Q: The target is a predicted transcriptional regulator from Luteibacter, possibly just one domain of it: MILSDTEMDVLKALWEHSPQSARELHDVLAERTGWAVSTTRTVLERMRQKELVVRDESHGLAVFSPARSKIEVLGESLDHLFRHVLEVSGNVPLSALTGSALLDEKELSELERMLNRRKRRP

The starting design is a 67-residue minibinder: SKKMEEIVAGANKFDEGLLKVILDILEHNLKNGLLKDKSEEEIETVKKIIRRTKIVLKGIEEYERRQ

Computed backbone of the complex, before any changes:
């Protein structure tokens, strides 16, 4: 799964607050990116096609939610990297990523627990 | 090696980006003594991750330059 900086910005906004309309996402993202609303709509449709977001309807308006949680997406990606790309086994101390802008301390603890459970369940 | 070439050829853009983030964070935390509460085994694993991530990222850069 390939996530662009753009796709990650959208997912970060949705993980903070979901569901959101394209206009609500535009309002959040425009301060950082300078995107037009049309750009945000295009990105969201492409992300829906990639199953990164789910489109629903609320009061006649299209709204979007992340298709998977932040912890699930990053957990799969990190597990793949450690096991198959870096070929590191054993107890990987994910809490060593403390201070990361991607995950707070609670999220790091949850992810470490999830990855350790997978190793025990073969 | 053949195995490194297979890993590099199979790496996607997301994997590369995540590897860069992991490397930056782990090197910073290790260098600045933020991992003193980790066991010696855990520190060795962190160092291994740093070393292998650098190798993979260098391999990805070289592979892309040849394409």
């Amino acid at each position: 799964m390939i996530l662009s900086d753009t796709e990650m910005d959208v997912l970060k906004a949705l993980w903070e607050h979901s569901p959101q309309s394209a206009r609500e996402l535009h309002d959040v993202l425009a301060e950082r990116t300078g995107w037009a609303v049309s750009t945000t709509r295009t990105v969201l449709e492409r992300m829906r096609q990639k199953e990164l977001v789910v489109r629903d309807e609320s009061h006649g308006l299209a709204v979007f939610s992340p298709a998977r949680s932040k912890i699930e997406v990053l957990g799969e990606s990190l597990d793949h990297l450690f096991r198959h790309v870096l070929e590191v086994s054993g107890n990987v101390p994910l809490s060593a990523l403390t201070g990361s802008a991607l995950l707070d301390e609670k999220e790091l603890s949850e992810l470490e627990r999830m990855l350790n459970r997978r190793k025990r369940r073969p | 090696s053949k195995k490194m070439e297979e890993i590099v050829a199979g790496a996607n853009k997301f994997d590369e980006g995540l590897l860069k983030v992991i490397l930056d964070i782990l090197e910073h935390n290790l260098k600045n003594g933020l991992l003193k509460d980790k066991s010696e085994e855990e520190i060795e694993t962190v160092k291994k991750i740093i070393r292998r991530t650098k190798i993979v990222l260098k391999g990805i850069e070289e592979y892309e330059r040849r394409q």

Where do they meet?

A: The binder's second helix lies along a hydrophobic surface that includes target Leu78, Leu81, Phe82 and Leu97. Its first helix reaches target Val85 and Glu87, and its third covers the target loop holding Val88 and Pro93. All structures and binding outcomes here come from computation, with no measurement to confirm them.

Q: What does N12L+D15T do? Binder Asn12, in a loop, grazes target Ile2, while Asp15, in the binder's second helix, rests on target Leu81.

A: Predicted affinity holds steady, so the starting design stays. Leu12 finds no lasting partner, Thr15 only brushes target Leu81, and binder Lys3 loses its salt bridge to target Glu87. Neither new side chain appears to add useful packing.

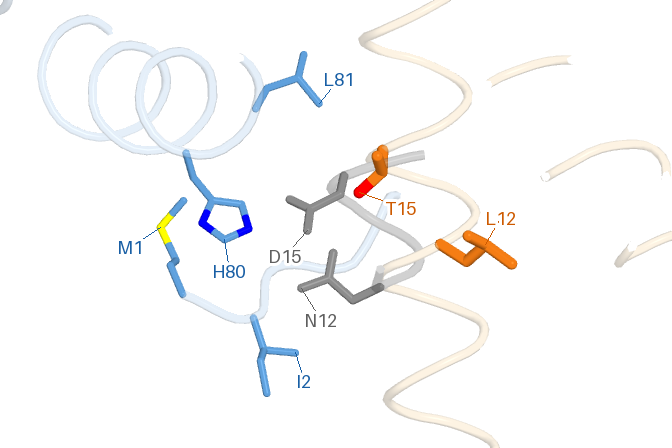
N12L+D15T near target Ile2 and Leu81, with old side chains gray, new ones orange and target residues blue. Each close-up shows one of several predicted models, with close polar atoms joined by dashes; the discussion ignores those that don't recur across predictions.

Q: And I25T? Binder Ile25, in the second helix, lies against target Leu97 and Ser100.

A: Predicted affinity rises, making this the best design so far. Thr25 keeps both partners, although binder Leu18 leaves target Leu78. A smaller side chain with a hydroxyl may better suit this partly polar spot.

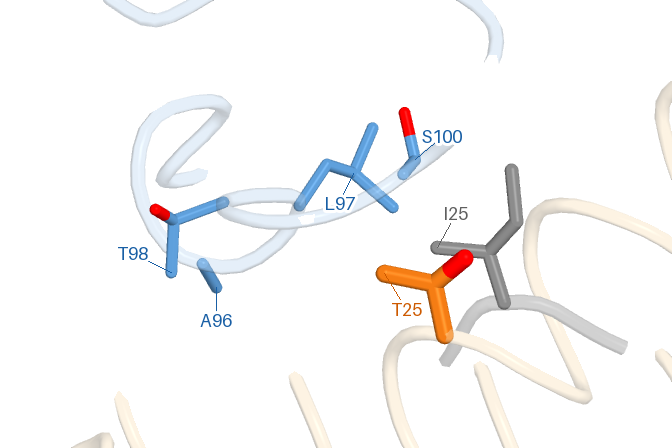
I25T beside target Leu97 and Ser100.

Q: What about F14N? Early in the second helix, binder Phe14 touches target Met8 and Ser77, and its backbone hydrogen-bonds to target Asp5.

A: The predicted effect is neutral, and the change is set aside. Asn14 retains only the Met8 contact, which suggests the aromatic ring is dispensable.

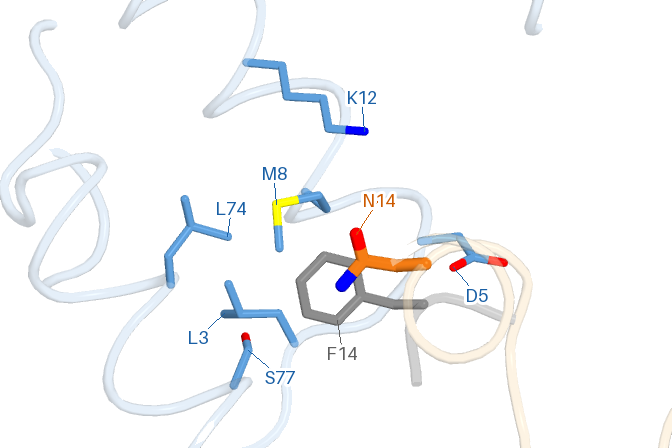
F14N with target Asp5, Met8 and Ser77.

Q: F14L+N29Y changes that same phenylalanine along with binder Asn29, which hydrogen-bonds from the second helix to the backbone of target Ala96 and Thr98. What happens?

A: Predicted affinity falls sharply, and the mutant is dropped. It has no reliable bound structure to inspect. Tyrosine may be unable to replace the hydrogen bonds of the compact amide, but neither change is isolated.

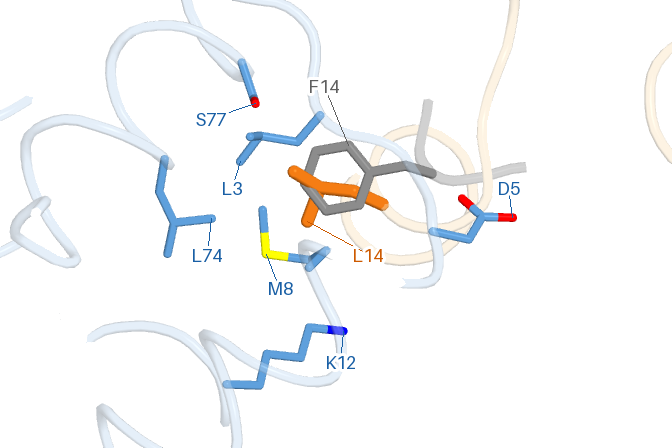
F14L near target Met8, Leu74 and Ser77.

Q: How does A11V+D15L fare? Binder Ala11, in the loop, has no regular partner, and binder Asp15 meets target Leu81.

A: The predicted effect is positive, and both changes join I25T in the best design so far. Val11 reaches target Val85, while Leu15 covers target Ser77 and Leu81. Binder Asn12 and Lys13 gain hydrogen bonds to target Leu3 and Asp5, respectively, though binder Ile22 leaves target Leu78. Better hydrophobic coverage probably helps, but the credit belongs to the pair.

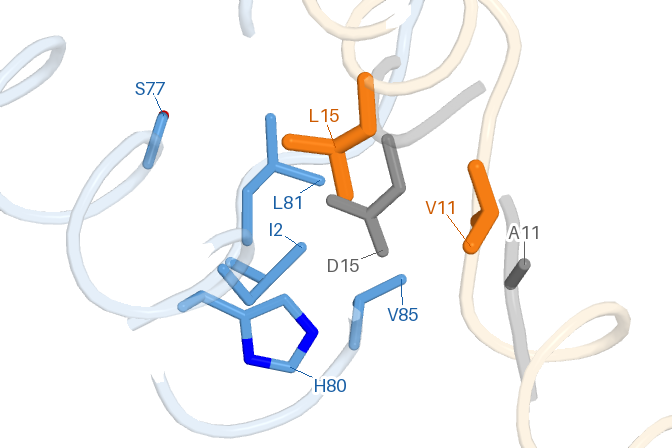
A11V+D15L with target Ser77, Leu81 and Val85.

Q: What about N12Q+I49T? Binder Asn12 bonds to the backbone of target Leu3 and touches Asp5; Ile49, in the binder's third helix, meets target Phe82.

A: Predicted affinity hardly moves, and neither is kept. Gln12 merely skims the target's N-terminal residues, and Thr49 shifts to target Val92. New packing elsewhere, including binder Val56 against target Leu86, may offset the losses.

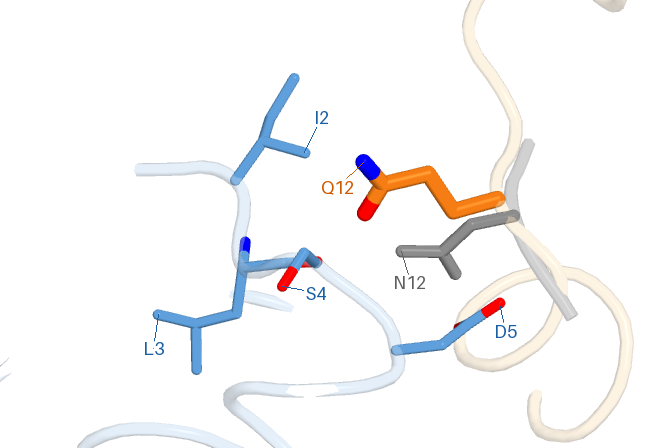
N12Q beside target Ile2, Leu3, Ser4 and Asp5.

Q: And L26K+L35A? Binder Leu26, in the second helix, sits against target Ala96 and Leu97. Leu35, in the following loop, also touches Ala96.

A: The predicted effect is strongly negative, so the mutant is discarded. No dependable binding arrangement emerges. Placing a charge against a hydrophobic patch is a plausible cause, though shortening Leu35 could contribute.

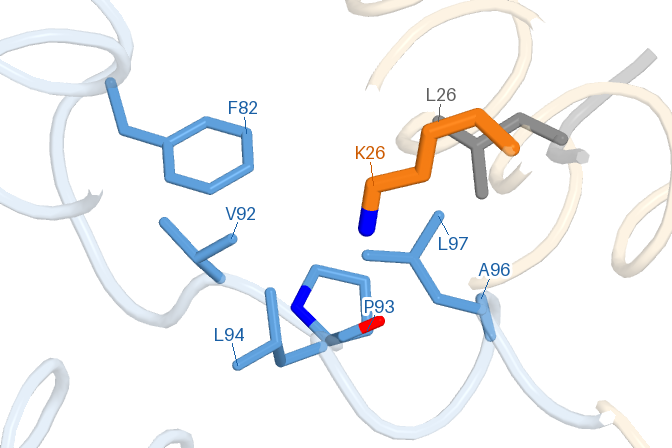
L26K laid onto the earlier design's pose, near target Phe82, Ala96 and Leu97.

Q: What comes of F14I+K38L? Binder Phe14 now contacts target Asp5, Met8, Lys12 and Leu74, while the binder's loop residue Lys38 hydrogen-bonds to target Ser95.

A: Predicted affinity falls, and both are dropped. Ile14 touches only target Met8, and Leu38 moves to target Pro93. Since the ring seemed dispensable earlier, losing the Ser95 bond is a reasonable suspect, though unproven.

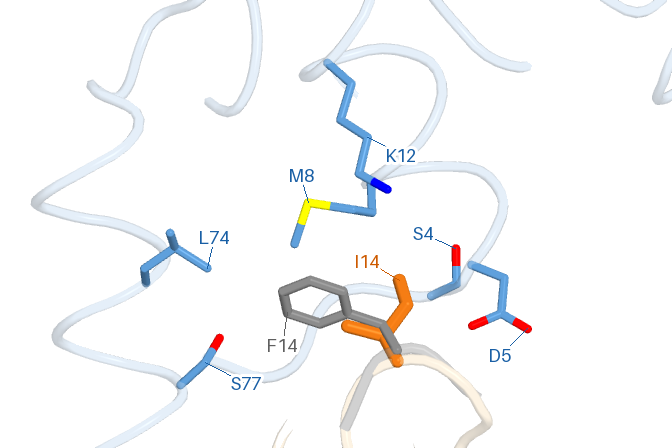
F14I with target Met8, Lys12 and Leu74.

Q: How about K3E+L18Y? Binder Lys3, in the first helix, pairs with target Glu87, and Leu18, in the second, leans on target Leu81.

A: There is little predicted effect, and the best design so far stands. Glu3 loses the salt bridge, as expected for like charges, and binder Phe14 loses its bond to target Asp5. Tyr18 reaches target Leu74, Ser77 and Leu102, perhaps compensating.

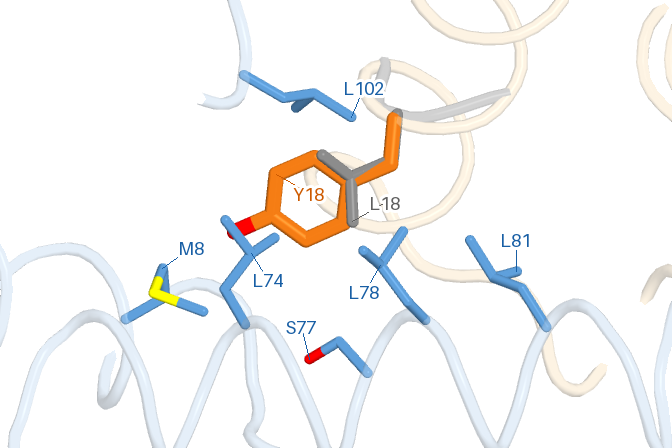
L18Y among target Leu74, Ser77, Leu81 and Leu102.

Q: And I22F+L35F? Binder Ile22, midway along the second helix, contacts target Phe82 and Leu97; binder Leu35 rests on target Ala96.

A: This pair has a negative predicted effect and is not kept. Both rings retain the old partners, and Phe22 adds target Leu78, so the contacts do not explain the decline.

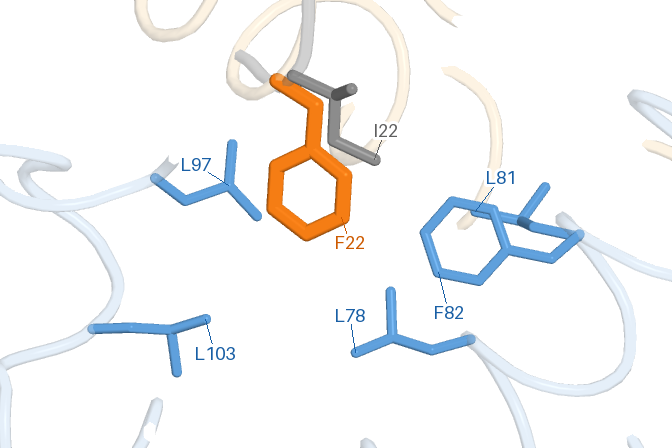
I22F with target Leu78, Phe82 and Leu97.

Q: What does L15Q+T45I do? Binder Leu15 covers target Ser77 and Leu81, and Thr45, in the binder's third helix, touches target Pro93.

A: Predicted affinity stays about level, so neither is adopted. Gln15 keeps only Leu81, while Ile45 spans target Val92 and Pro93. Binder Lys38 and Val46 also reach Pro93. Gains at this loop may balance a loss at position 15.

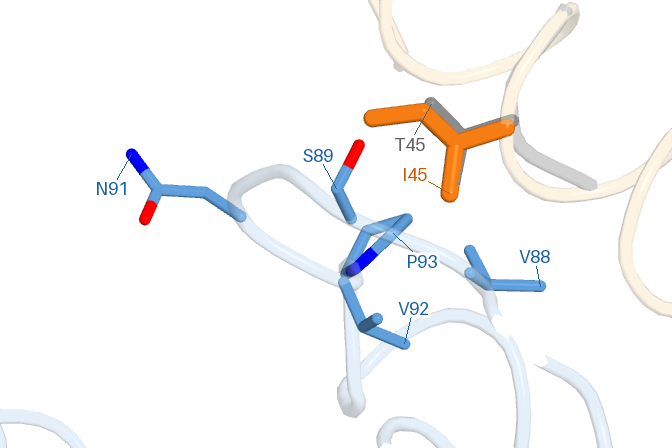
T45I beside target Val92 and Pro93.

Q: What about F14N+T45I? Binder Phe14 again starts against target Met8, Lys12 and Leu74, with a backbone bond to Asp5, and binder Thr45 against target Pro93.

A: Predicted affinity rises, and this mutant becomes the best design so far. Asn14 keeps the Asp5 bond and Met8 contact, Ile45 sits on Pro93, and binder Ile22 regains target Leu78. Isoleucine may suit the nonpolar proline ring, with its benefit showing when binder Leu15 remains. However, F14N was neutral alone only in an earlier design, so neither change can take sole credit.

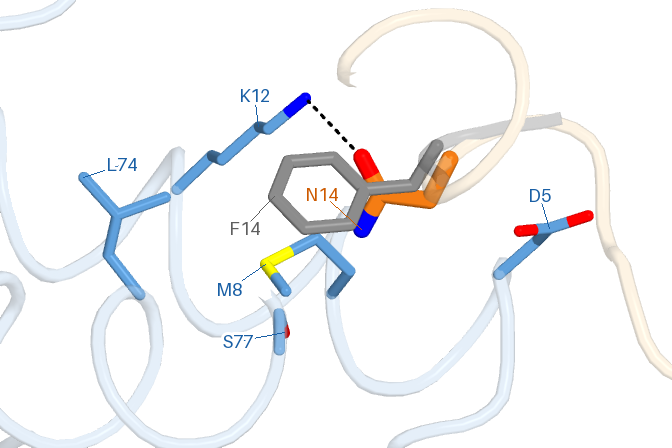
F14N near target Asp5, Met8 and Lys12.

Q: And N12Q+L26W? Binder Asn12 now hydrogen-bonds to target Leu3 and Asp5, while binder Leu26 lies on target Ala96 and Leu97.

A: The predicted effect is negative, and the pair is set aside. Trp26 adds contact with target Val92 and a bond to the Ala96 backbone, but Gln12 loses both bonds and touches only target Ser4. Binder Arg52 also trades its salt bridge with target Glu87 for a backbone bond. The longer amide may fit poorly, or the bulky ring may disturb its neighbors.

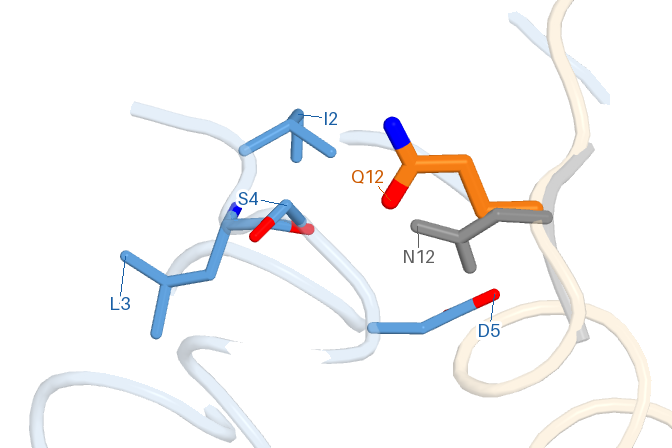
N12Q with target Leu3, Ser4 and Asp5.

Q: How does L15F+R52K fare? Binder Leu15 touches target Leu81. Arg52, in the binder's third helix, bonds to the backbone of target Leu86 and pairs with Glu87.

A: Predicted affinity falls, so neither carries forward. Phe15 leaves Leu81 for target Ile2, Ser77 and His80, and binder Val11 loses target Val85. Lys52 bonds to the backbone of Leu86 and Glu87 but makes no salt bridge. Either disruption could be responsible.

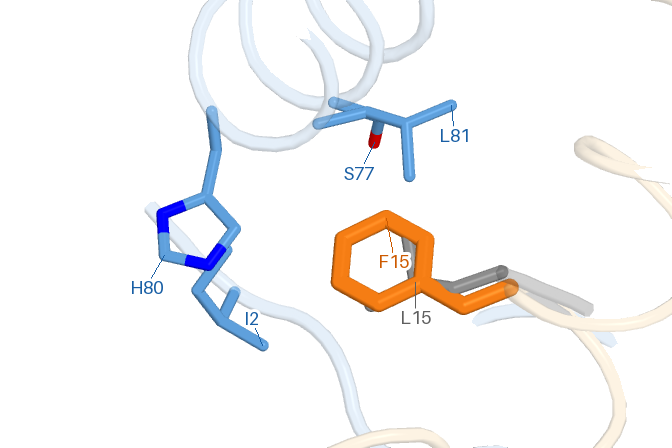
L15F among target Ile2, Ser77, His80 and Leu81.

Q: What about K3R, where binder Lys3 forms a salt bridge with target Glu87?

A: Predicted affinity is essentially unchanged, and lysine stays. Arg3 makes the same bridge, so either positive side chain seems to serve.

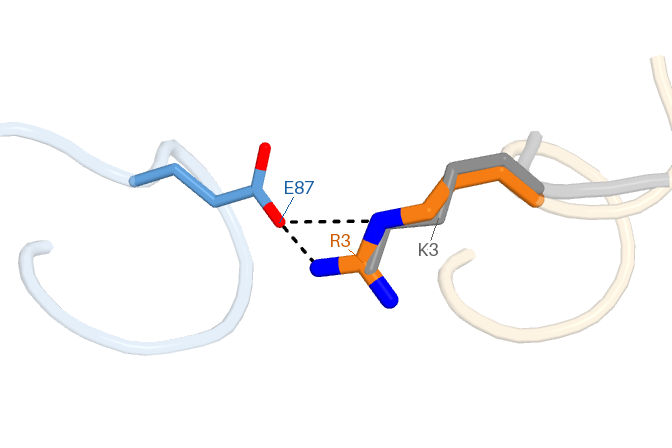
K3R beside target Glu87.

Q: And K13N+L35E? Binder Lys13, in the second helix, touches target Asp5 and bonds to it through its own backbone; binder Leu35 meets target Ala96.

A: The predicted effect is neutral, and neither is retained. Asn13 adds a side-chain bond to Asp5. Glu35 has no stable partner, but binder Leu34 takes over at Ala96, possibly cushioning the loss.

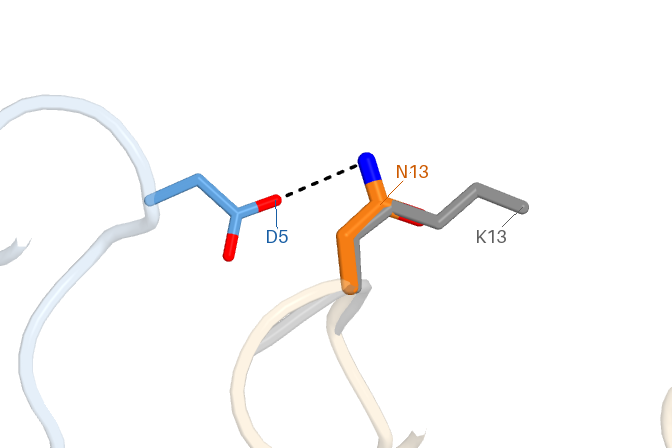
K13N next to target Asp5.

Q: What does I49T do alone? Binder Ile49 currently contacts target Phe82 and Val88.

A: Predicted affinity remains similar, so isoleucine stays. Thr49 only grazes its surroundings, and binder Ile45 loses target Pro93. Binder Val46 and Val56 pick up target Pro93 and Leu86, respectively, suggesting this helix can redistribute its packing.

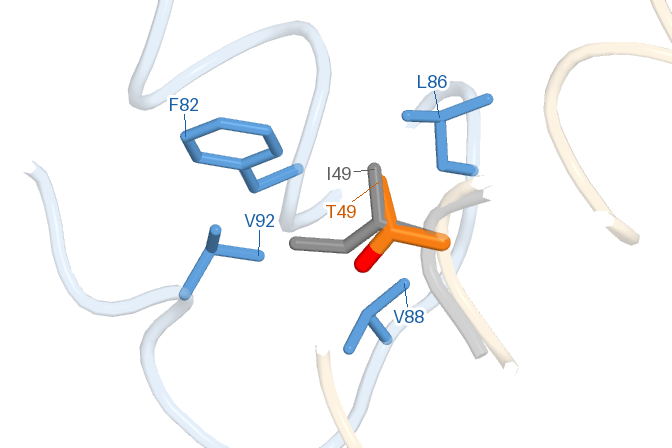
I49T with target Phe82, Leu86, Val88 and Val92.

Q: How about I7W+L15Y? Binder Ile7, in the first helix, rests on target Val85, and binder Leu15 on target Leu81.

A: Predicted affinity falls steeply, and the mutant is rejected. Trp7 makes no lasting contact, and Tyr15 only brushes target Ile2, His80 and Leu81. Binder Val11 loses Val85, and binder Asn12 loses its bond to target Asp5. One or both rings may be too bulky for this region.

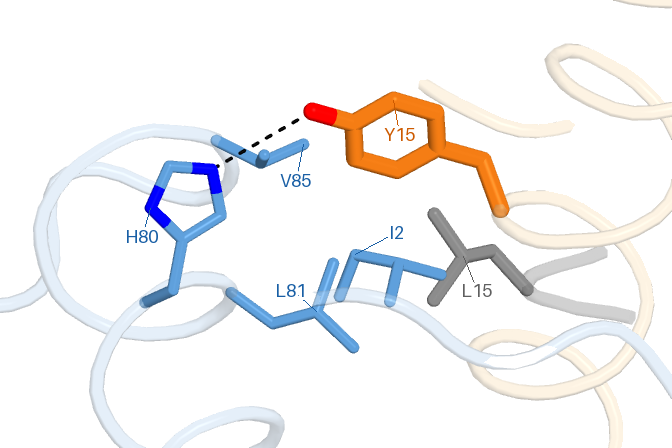
L15Y near target Ile2, His80 and Leu81, with the old binder laid onto the new pose.

Q: Which design is best overall?

A: The one carrying A11V+F14N+D15L+I25T+T45I, with predicted affinity far above the start and a confidently modelled interface: SKKMEEIVAGVNKNLEGLLKVILDTLEHNLKNGLLKDKSEEEIEIVKKIIRRTKIVLKGIEEYERRQ

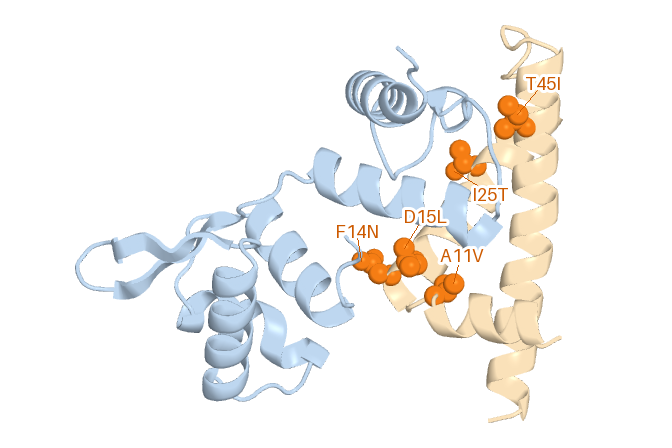
The final complex, with the target pale blue, the binder pale orange and side chains that differ from the start as orange spheres.

Q: What does this target want from a binder?

A: The predictions favor medium-sized aliphatic side chains along its hydrophobic surface: binder Ile7 and Val11 on target Val85; binder Leu15, Leu18 and Leu19 around target Leu81; binder Ile22 and Leu26 by target Leu97; and binder Ile45 on target Pro93.

Around that core, they favor polar partners: binder Asn12 and Asn14 by target Asp5, binder Asn29 and Lys38 bonding to the target stretch from Ser95 to Thr98, and binder Arg52 at target Leu86 and Glu87. Binder Thr25, beside target Ser100, is the only gain traced to a single change, while binder positions 3 and 49 appear tolerant.

The predictions disfavor mutants with aromatic rings at binder positions 7, 15, 22, 26 or 29, or lysine at 26, although each came with a second change. Tyrosine at 18 appears tolerated, so room for bulk probably depends on the spot, and extra contacts alone do not ensure higher predicted affinity.